The target was an ASPIC/UnbV domain-containing protein from Pseudomonadota.

Target sequence: MSGSGGSYLGPDSPSDSCATLRFDTQLASPKAQVIAGLQVGDILDIAFGQGGNQVVVALWNGAEAGGIVDPHLNQLRNCMNQNEQFQARVLNISGGQVRVRVYHV

Starting antibody Fv, numbered sequentially along each chain: VH: EVQLVQSGAEVKKPGESLKISCKGSGYDFEYSYIGWVRQMPGKGLEWMGIISPFNSNARYSPSFQGQVTISADKSITTAYLQWSSLKASDTAMYYCARLSRGSYGNYFDLWGQGTLVTVSS VL: DIVMTQTPLSSPVTLGQPASISCRSSQSLTDDDGIAFLSWLQQRPGQPPRLLIYEGSKRASGVPDRFSGSGAGTDFTLKISRVEAEDVGVYYCMQNLGSTKTFGGGTKVEIK

The two are predicted to dock like this:
């Protein structure tokens, strides 16, 4: 049974469910010095951060813009542990707060 | 100038190994994904996989999973496509391409010149 | 995998006349914000692919305005308003929504 072939079973593998993982969220603990250079439409890389085992962050050119704290975090972390790749598109920047859409590359 | 420059044409025999390269210059190589695309003689384009040079994580099309290795060395701004044992059916043109970044990037905006690989007995 | 179906296979045209190329996807390529994950590439004889159109309708830098893209959802069109000799080549649509990136089969534009 392939992914889309199963009735309401979803994808057959973690890679297929990872390909459809997409959500909007606000960056946690936004870093003012990094986000000052961001514009709507800019693309951030989703990566594991340091410390606190399995922290997920959004990077602008390698510099942390903020963290991902969201109900989808466990699913996102599981996908990243399977070598799936994610980016975040900046949707809105207001008052030092950054809203992004996380999506599979 | 912003470019991807690929290694030269290769003539190989079945069973030989091969590693071809794609060198990026004129932009921040580490933070843009590189994809590999195959074009068999007289045929269309096939996406083989993609790599982040930042962390060297590669992801493959199901058709190419286990058939090739994609890697990158960000210190010399170079991505690689590698076979451990070539087959005659690997005869094709191979392109590298950069995934757009810093705009609504979901497209390959910069392409290498291609590397022709010929595998014949 | 998202299947991309491209028509026609070959488009012989007289210089100065329009050409129109269709691309249909097996699922919608348009997201909630109206962003289309569809690009058009041109491959001139003996050359690598070149980006022409991204997001379904936006011209890449340096692309002449005789090239235009339109469409949404599952149906997209590339038009060349007046074909010039330099436009000879194969045109591909490509989707970048799915985990596996896929191309249409190509449309050869040639001068008759």
């Amino acid at each position: 049974m392939s992914g889309s072939g199963g009735s309401y079973l979803g994808p057959d593998s973690p890679s297929d469910s990872c390909a459809t993982l997409r959500f909007d969220t606000q960056l946690a603990s936004p870093k003012a010095q990094v986000i000052a250079g961001l514009q709507v439409g800019d693309i951030l890389d989703i990566a594991f951060g340091q410390g606190g085992n399995q922290v997920v962050v959004a990077l602008w050119n390698g510099a942390e813009a903020g963290g991902i704290v969201d109900p989808h975090l466990n699913q996102l972390r599981n996908c990243m542990n399977q070598n799936e790749q994610f980016q975040a598109r900046v949707l809105n920047i207001s008052g030092g707060q950054v809203r992004v859409r996380v999506y599979h590359v | 100038e912003v470019q991807l420059v690929q290694s030269g044409a290769e003539v190989k025999k079945p069973g030989e190994s091969l590693k071809i390269s794609c060198k990026g210059s004129g932009y921040d190589f580490e933070y843009s994904y590189i994809g590999w695309v195959r074009q068999m003689p007289g045929k269309g384009l096939e996406w083989m996989g993609i790599i982040s040079p930042f962390n060297s994580n590669a992801r493959y099309s199901p058709s190419f999973q286990g058939q090739v290795t994609i890697s990158a060395d960000k210190s010399i701004t170079t991505a690689y496509l590698q076979w451990s044992s070539l087959k005659a059916s690997d005869t094709a043109m191979y392109y590298c391409a950069r995934l757009s970044r810093g705009s609504y990037g979901n497209y390959f905006d910069l392409w290498g010149q291609g590397t022709l690989v010929t595998v014949s007995s | 995998d998202i299947v991309m179906t491209q028509t026609p296979l070959s488009s012989p045209v007289t210089l100065g006349q329009p050409a129109s190329i269709s691309c249909r996807s097996s699922q919608s390529l348009t997201d909630d914000d109206g962003i289309a994950f569809l690009s058009w590439l041109q491959q001139r004889p003996g050359q690598p692919p070149r980006l022409l159109i991204y997001e379904g309708s936006k011209r890449a830098s340096g692309v002449p305005d005789r090239f235009s893209g339109s469409g949404a959802g599952t149906d997209f069109t590339l038009k060349i308003s007046r074909v010039e000799a330099e436009d000879v080549g194969v045109y591909y649509c490509m989707q970048n929504l799915g985990s596996t990136k896929t191309f249409g089969g190509g449309t050869k534009v040639e001068i008759k």

All structures and binding outcomes here are predictions from modeled interfaces, not measurements.

## Variant 1

Heavy-chain Y to F at position 33, S to F at 52 and Y to P at 104, with light-chain F to Y at 37, improved predicted binding. Heavy-chain F52 rested against target D45, whereas serine had only grazed target Q85. Heavy-chain F33 lost target Q87, P104 lost target G41, and light-chain Y37 brushed target R22. Two hydrogen bonds to target N83 and a salt bridge to target R101 also disappeared. Added packing may have outweighed these losses, but no edit was isolated. This became the baseline.

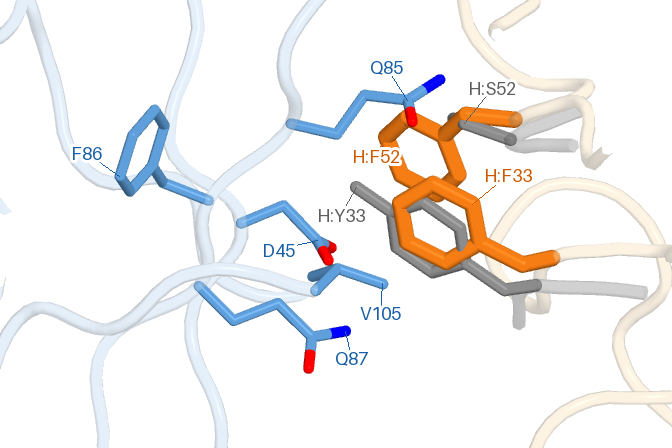
Heavy-chain Y to F at 33 and S to F at 52 (old side chains gray, new orange), with target D45, Q85 and Q87 (blue). The close-ups each come from a single predicted structure, whose polar contacts are dashed; only those that persist from model to model count as bonds in the text.

## Variant 2

With heavy-chain N to D at position 57 and light-chain D to S at 31 and G to E at 98, predicted binding was far weaker. No reliable pose emerged. Heavy-chain N57 had contacted target N83 and Q85, so aspartate may have been repelled by the intervening E84.

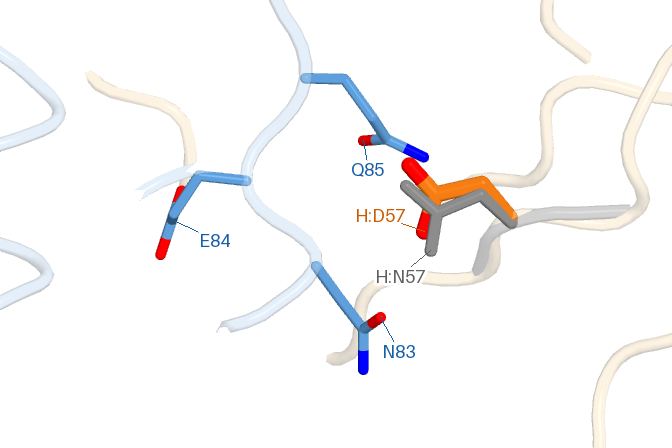
Heavy-chain N to D at 57, overlaid on the baseline pose beside target N83, E84 and Q85.

## Variant 3

Heavy-chain F to Y at position 54 and G to A at 102, plus light-chain Y to K at 37 and K to R at 101, sharply decreased predicted affinity. Heavy-chain F54 had lain against target L59 and G62, and light-chain K101 had hydrogen-bonded to the target V105 backbone. The new model was too uncertain to reveal a cause.

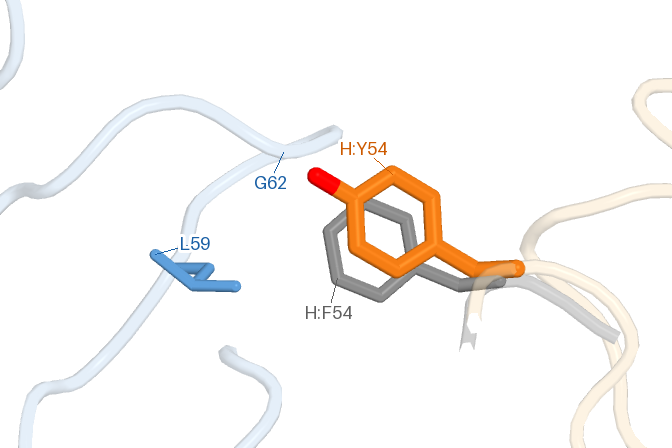
Heavy-chain F to Y at 54, overlaid on the baseline pose beside target L59 and G62.

## Variant 4

The edits were heavy-chain F to L at position 52 and S to G at 100, and light-chain S to P at 99. The predicted effect was strongly negative, with no dependable pose. Proline lacks the hydroxyl of light-chain S99, which had hydrogen-bonded to target E84, and leucine may have covered target D45 less well.

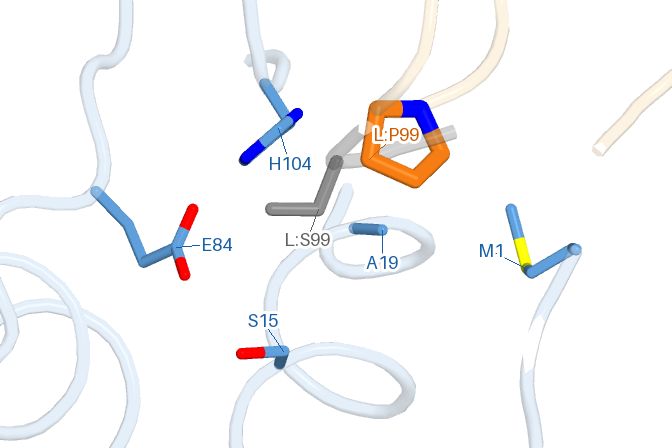
Light-chain S to P at 99, near target S15, A19 and E84.

## Variant 5

Heavy-chain L to R at position 99 greatly reduced predicted binding. Arginine made fuller contact with target V105 than leucine had, but the pose shifted and heavy-chain N57 lost its packing against target Q85. The longer, charged side chain apparently fitted poorly in this background.

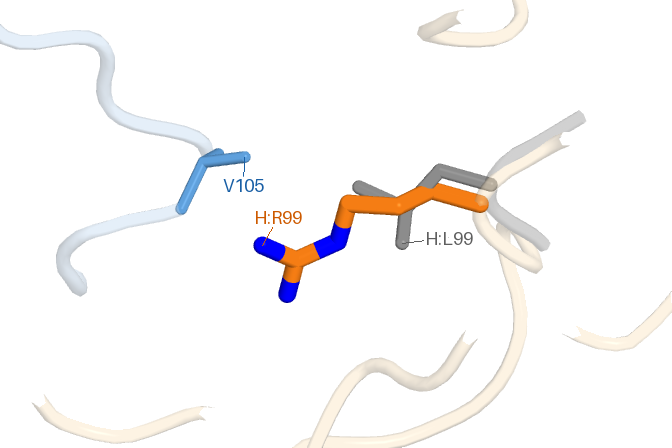
Heavy-chain L to R at 99, beside target V105.

## Variant 6

Carrying heavy-chain Y to N at position 31 and R to S at 59, with light-chain D to E at 33, this variant underperformed badly in silico and could not be placed reliably. Heavy-chain R59 had formed a salt bridge with target E84 and hydrogen bonds with Q85 and the V105 backbone, probably beyond serine's reach. Heavy-chain Y31 had covered target N61 and G62.

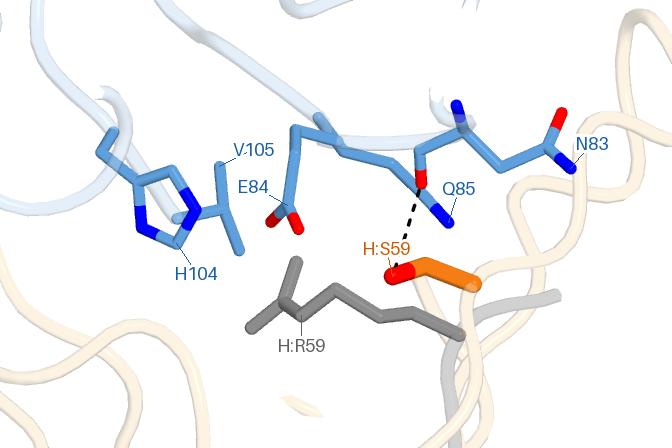
Heavy-chain R to S at 59, near target E84, Q85 and V105.

## Variant 7

After heavy-chain S to T at position 32, F to Y at 33 and L to R at 99, predicted affinity increased. R99 hydrogen-bonded to target Q87 and lay against V105, while the restored Y33 regained target Q87. Heavy-chain T32 made no stable contact, but unedited N106 engaged target V105 and the H104 backbone. Because the same arginine was unfavorable alone, Y33, T32 or both probably helped accommodate it. All three edits were carried forward.

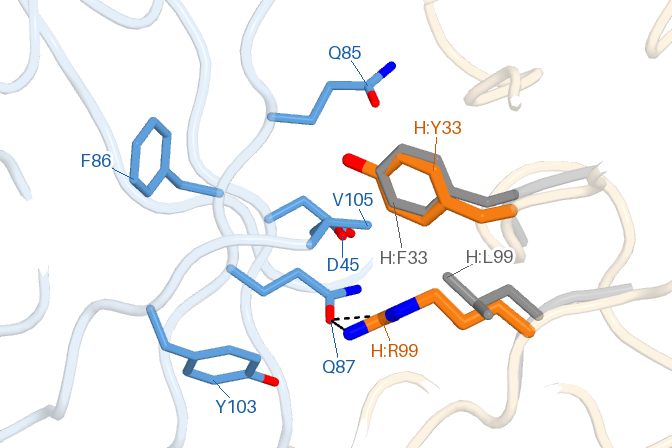
Heavy-chain F to Y at 33 and L to R at 99, near target Q85, Q87 and V105.

## Variant 8

Heavy-chain Y to Q at position 33 and N to L at 57, with light-chain D to E at 33, left predicted binding much weaker and the pose unresolved. Losing the aromatic ring against target Q85, Q87 and V105 plausibly contributed. Lengthening light-chain D33 may also have disturbed its salt bridges to target R22 and R101.

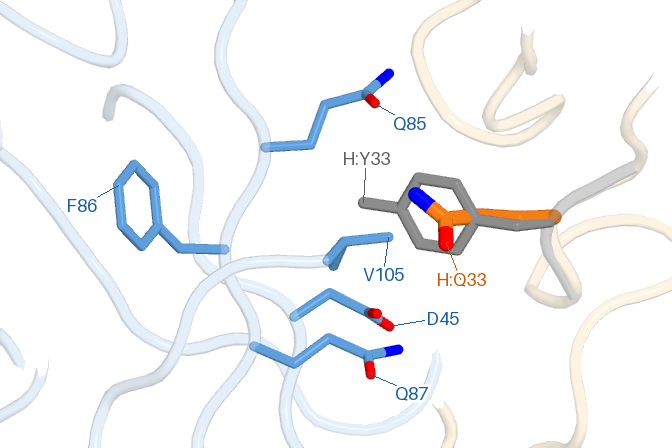
Heavy-chain Y to Q at 33, overlaid on the baseline pose beside target Q85, Q87 and V105.

## Variant 9

Light-chain S to Y at position 99 had a large negative predicted effect and yielded no trustworthy pose. Serine had sat against target S15 and hydrogen-bonded to E84. Tyrosine retains a hydroxyl, but its ring was probably too bulky for that space.

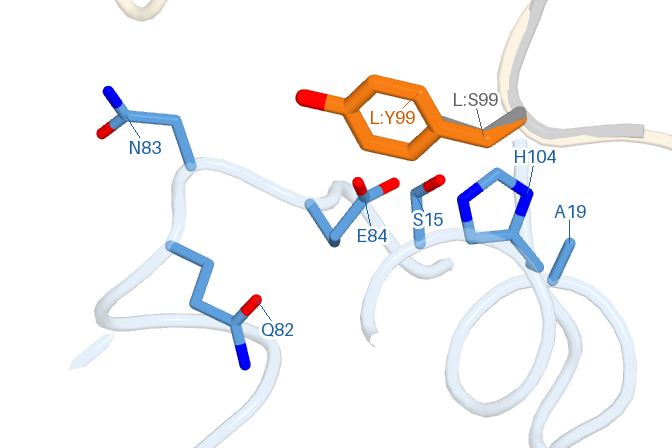
Light-chain S to Y at 99, overlaid on the baseline pose beside target S15 and E84.

## Variant 10

With light-chain N to L at position 96, the variant outperformed the baseline in silico and replaced it. Neither residue touched the target consistently, and heavy-chain N106 lost its hydrogen bond to the target H104 backbone. The contacts did not explain the gain.

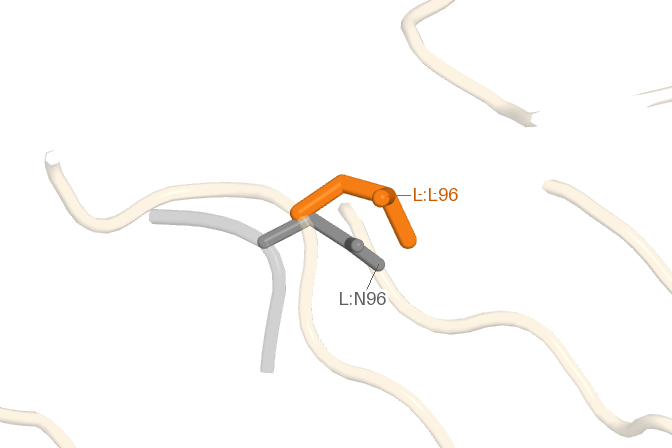
Light-chain N to L at 96, with no target residue close enough to draw.

## Variant 11

Heavy-chain N to T at position 57 and R to K at 59 accompanied light-chain D to I at 33 and S to I at 99. Predicted affinity decreased steeply, and placement was uncertain. The isoleucine side chains could replace neither aspartate's salt bridge to target R101 nor serine's hydrogen bond to target E84. Lysine kept its predecessor's charge but perhaps not its several hydrogen bonds.

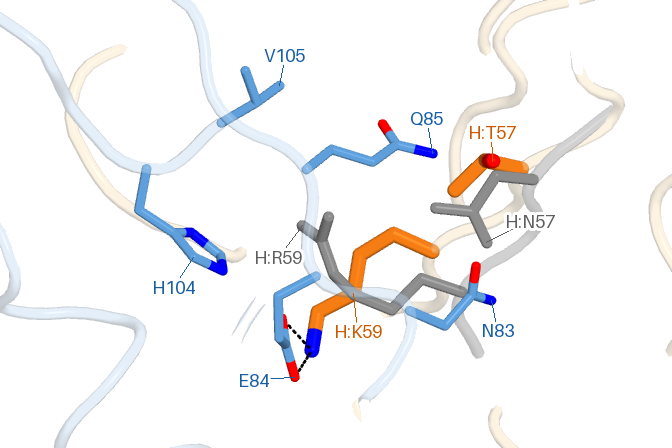
Heavy-chain R to K at 59 and N to T at 57, near target N83, E84 and Q85.

## Variant 12

Following heavy-chain F to N at position 54, R to F at 99 and R to N at 101, predicted binding was greatly reduced, with no credible pose. Heavy-chain R101 had paired with target D45 and hydrogen-bonded to the I43 backbone. Losing these links, the R99 bond to target Q87 or the ring against target L59 could each have contributed.

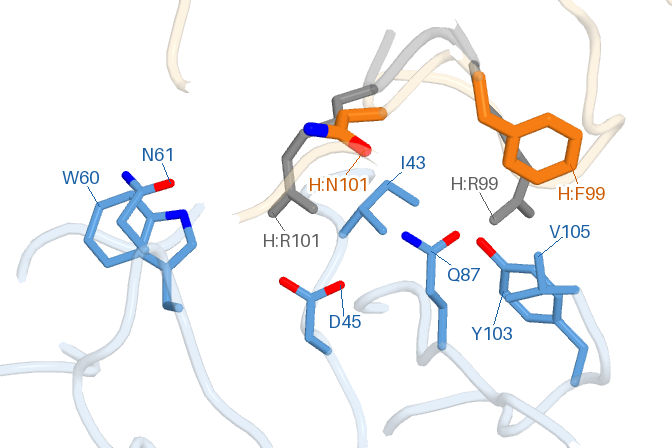
Heavy-chain R to N at 101 and R to F at 99, near target I43, D45 and Q87.

## Variant 13

Heavy-chain S to T at position 103, with light-chain L to Q at 97 and S to N at 99, made predicted binding far weaker and the pose doubtful. The first two positions had only skimmed the target, so disruption of the light-chain S99 bond to target E84 was a plausible, unproven cause.

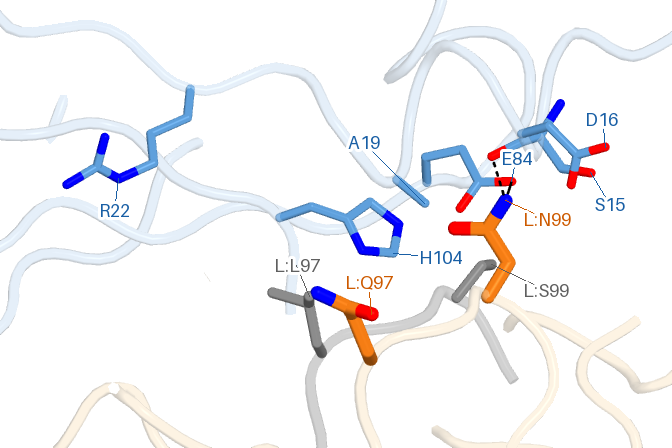
Light-chain S to N at 99 and L to Q at 97, near target A19, R22 and E84.

## Variant 14

Heavy-chain F to Y at position 54 left predicted binding essentially unchanged. Both rings rested on target L59 and G62, and the hydroxyl added no contact. This suggested that the other edits drove the loss in variant 3, although the background differed. The baseline kept F54.

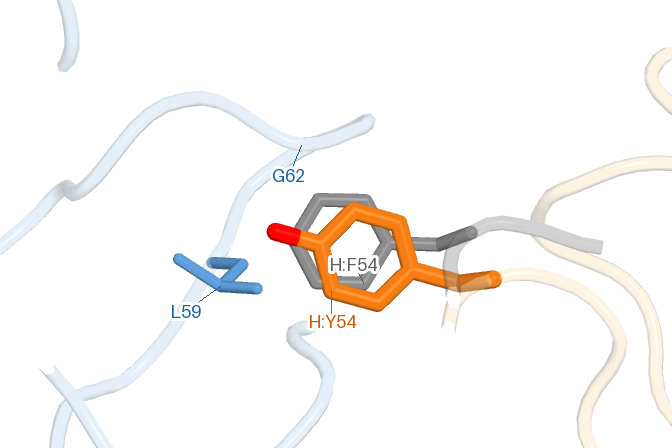
Heavy-chain F to Y at 54, beside target L59 and G62.

## Variant 15

This variant combined heavy-chain F to R at position 52 and N to T at 57 with light-chain G to Y at 98. It underperformed severely in silico, without a settled pose. Although arginine could in principle pair with target D45, it removed the ring packed there. Tyrosine may also have crowded target A19, which glycine had grazed.

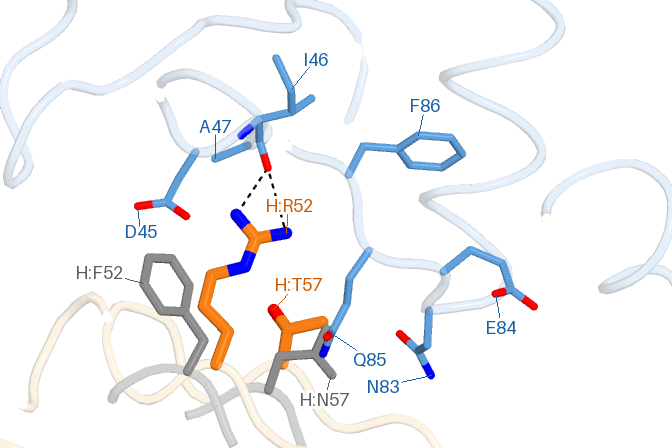
Heavy-chain F to R at 52 and N to T at 57, near target D45, N83 and Q85.

## Variant 16

For heavy-chain Y to S at position 33, the predicted effect was strongly negative, and the complex could not be modeled with confidence. Tyrosine and phenylalanine had both covered target Q85 and V105, a surface serine was probably too small to span.

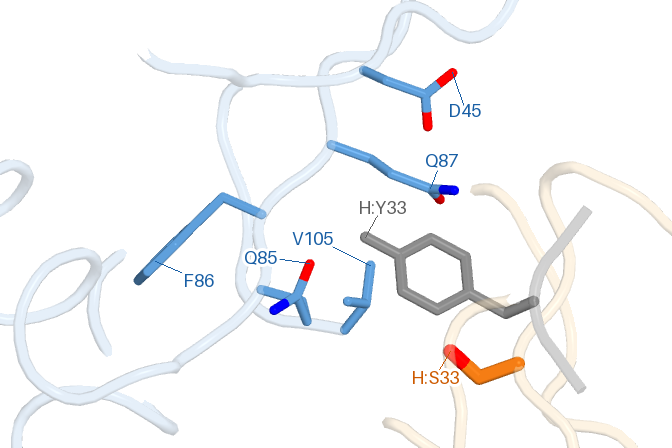
Heavy-chain Y to S at 33, near target Q85, Q87 and V105.

## Variant 17

With heavy-chain N to H at position 57, predicted affinity stayed about the same. Histidine preserved the contacts with target N83 and Q85 and added a hydrogen bond to N83. Heavy-chain A58 and N106 gained bonds to target N83 and H104, respectively. These additions brought no clear benefit, and the baseline kept N57.

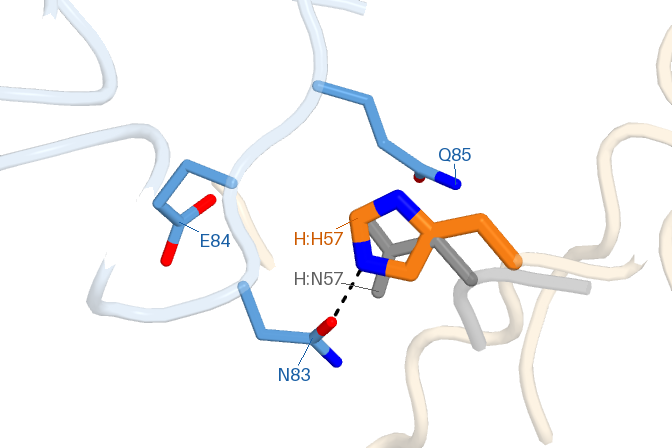
Heavy-chain N to H at 57, near target N83, E84 and Q85.

## Final design and target preferences

Variant 10 was the best overall, with far stronger predicted binding than the start. It carried heavy-chain T32, F52, R99 and P104 and light-chain Y37 and L96.

Final sequence: VH: EVQLVQSGAEVKKPGESLKISCKGSGYDFEYTYIGWVRQMPGKGLEWMGIIFPFNSNARYSPSFQGQVTISADKSITTAYLQWSSLKASDTAMYYCARRSRGSPGNYFDLWGQGTLVTVSS VL: DIVMTQTPLSSPVTLGQPASISCRSSQSLTDDDGIAYLSWLQQRPGQPPRLLIYEGSKRASGVPDRFSGSGAGTDFTLKISRVEAEDVGVYYCMQLLGSTKTFGGGTKVEIK

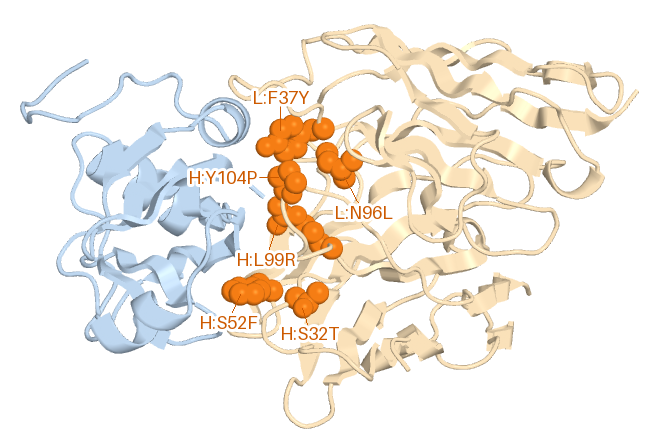
The final complex, with the target pale blue, the binder pale orange and side chains that differ from the start as orange spheres.

The predictions favored aromatic heavy-chain residues at 33 against target Q85 and V105, at 52 against D45, and at 54 against L59 and G62, where F and Y served about equally. Heavy-chain Y31 also covered target N61 and G62. The favored polar contacts joined heavy-chain R59 to target E84, heavy-chain R101 to target D45, light-chain D33 to target R101, and light-chain K101 to the target V105 backbone. Heavy-chain R99 reached target Q87, but was favored only alongside T32 and Y33. Heavy-chain position 57 accepted N or H, and a small serine at light-chain 99 suited target E84.

Single edits argued most clearly against shrinking heavy-chain 33 or adding bulk at light-chain 99. Variants that altered the salt-bridging residues were also disfavored, although that evidence came only from combined edits.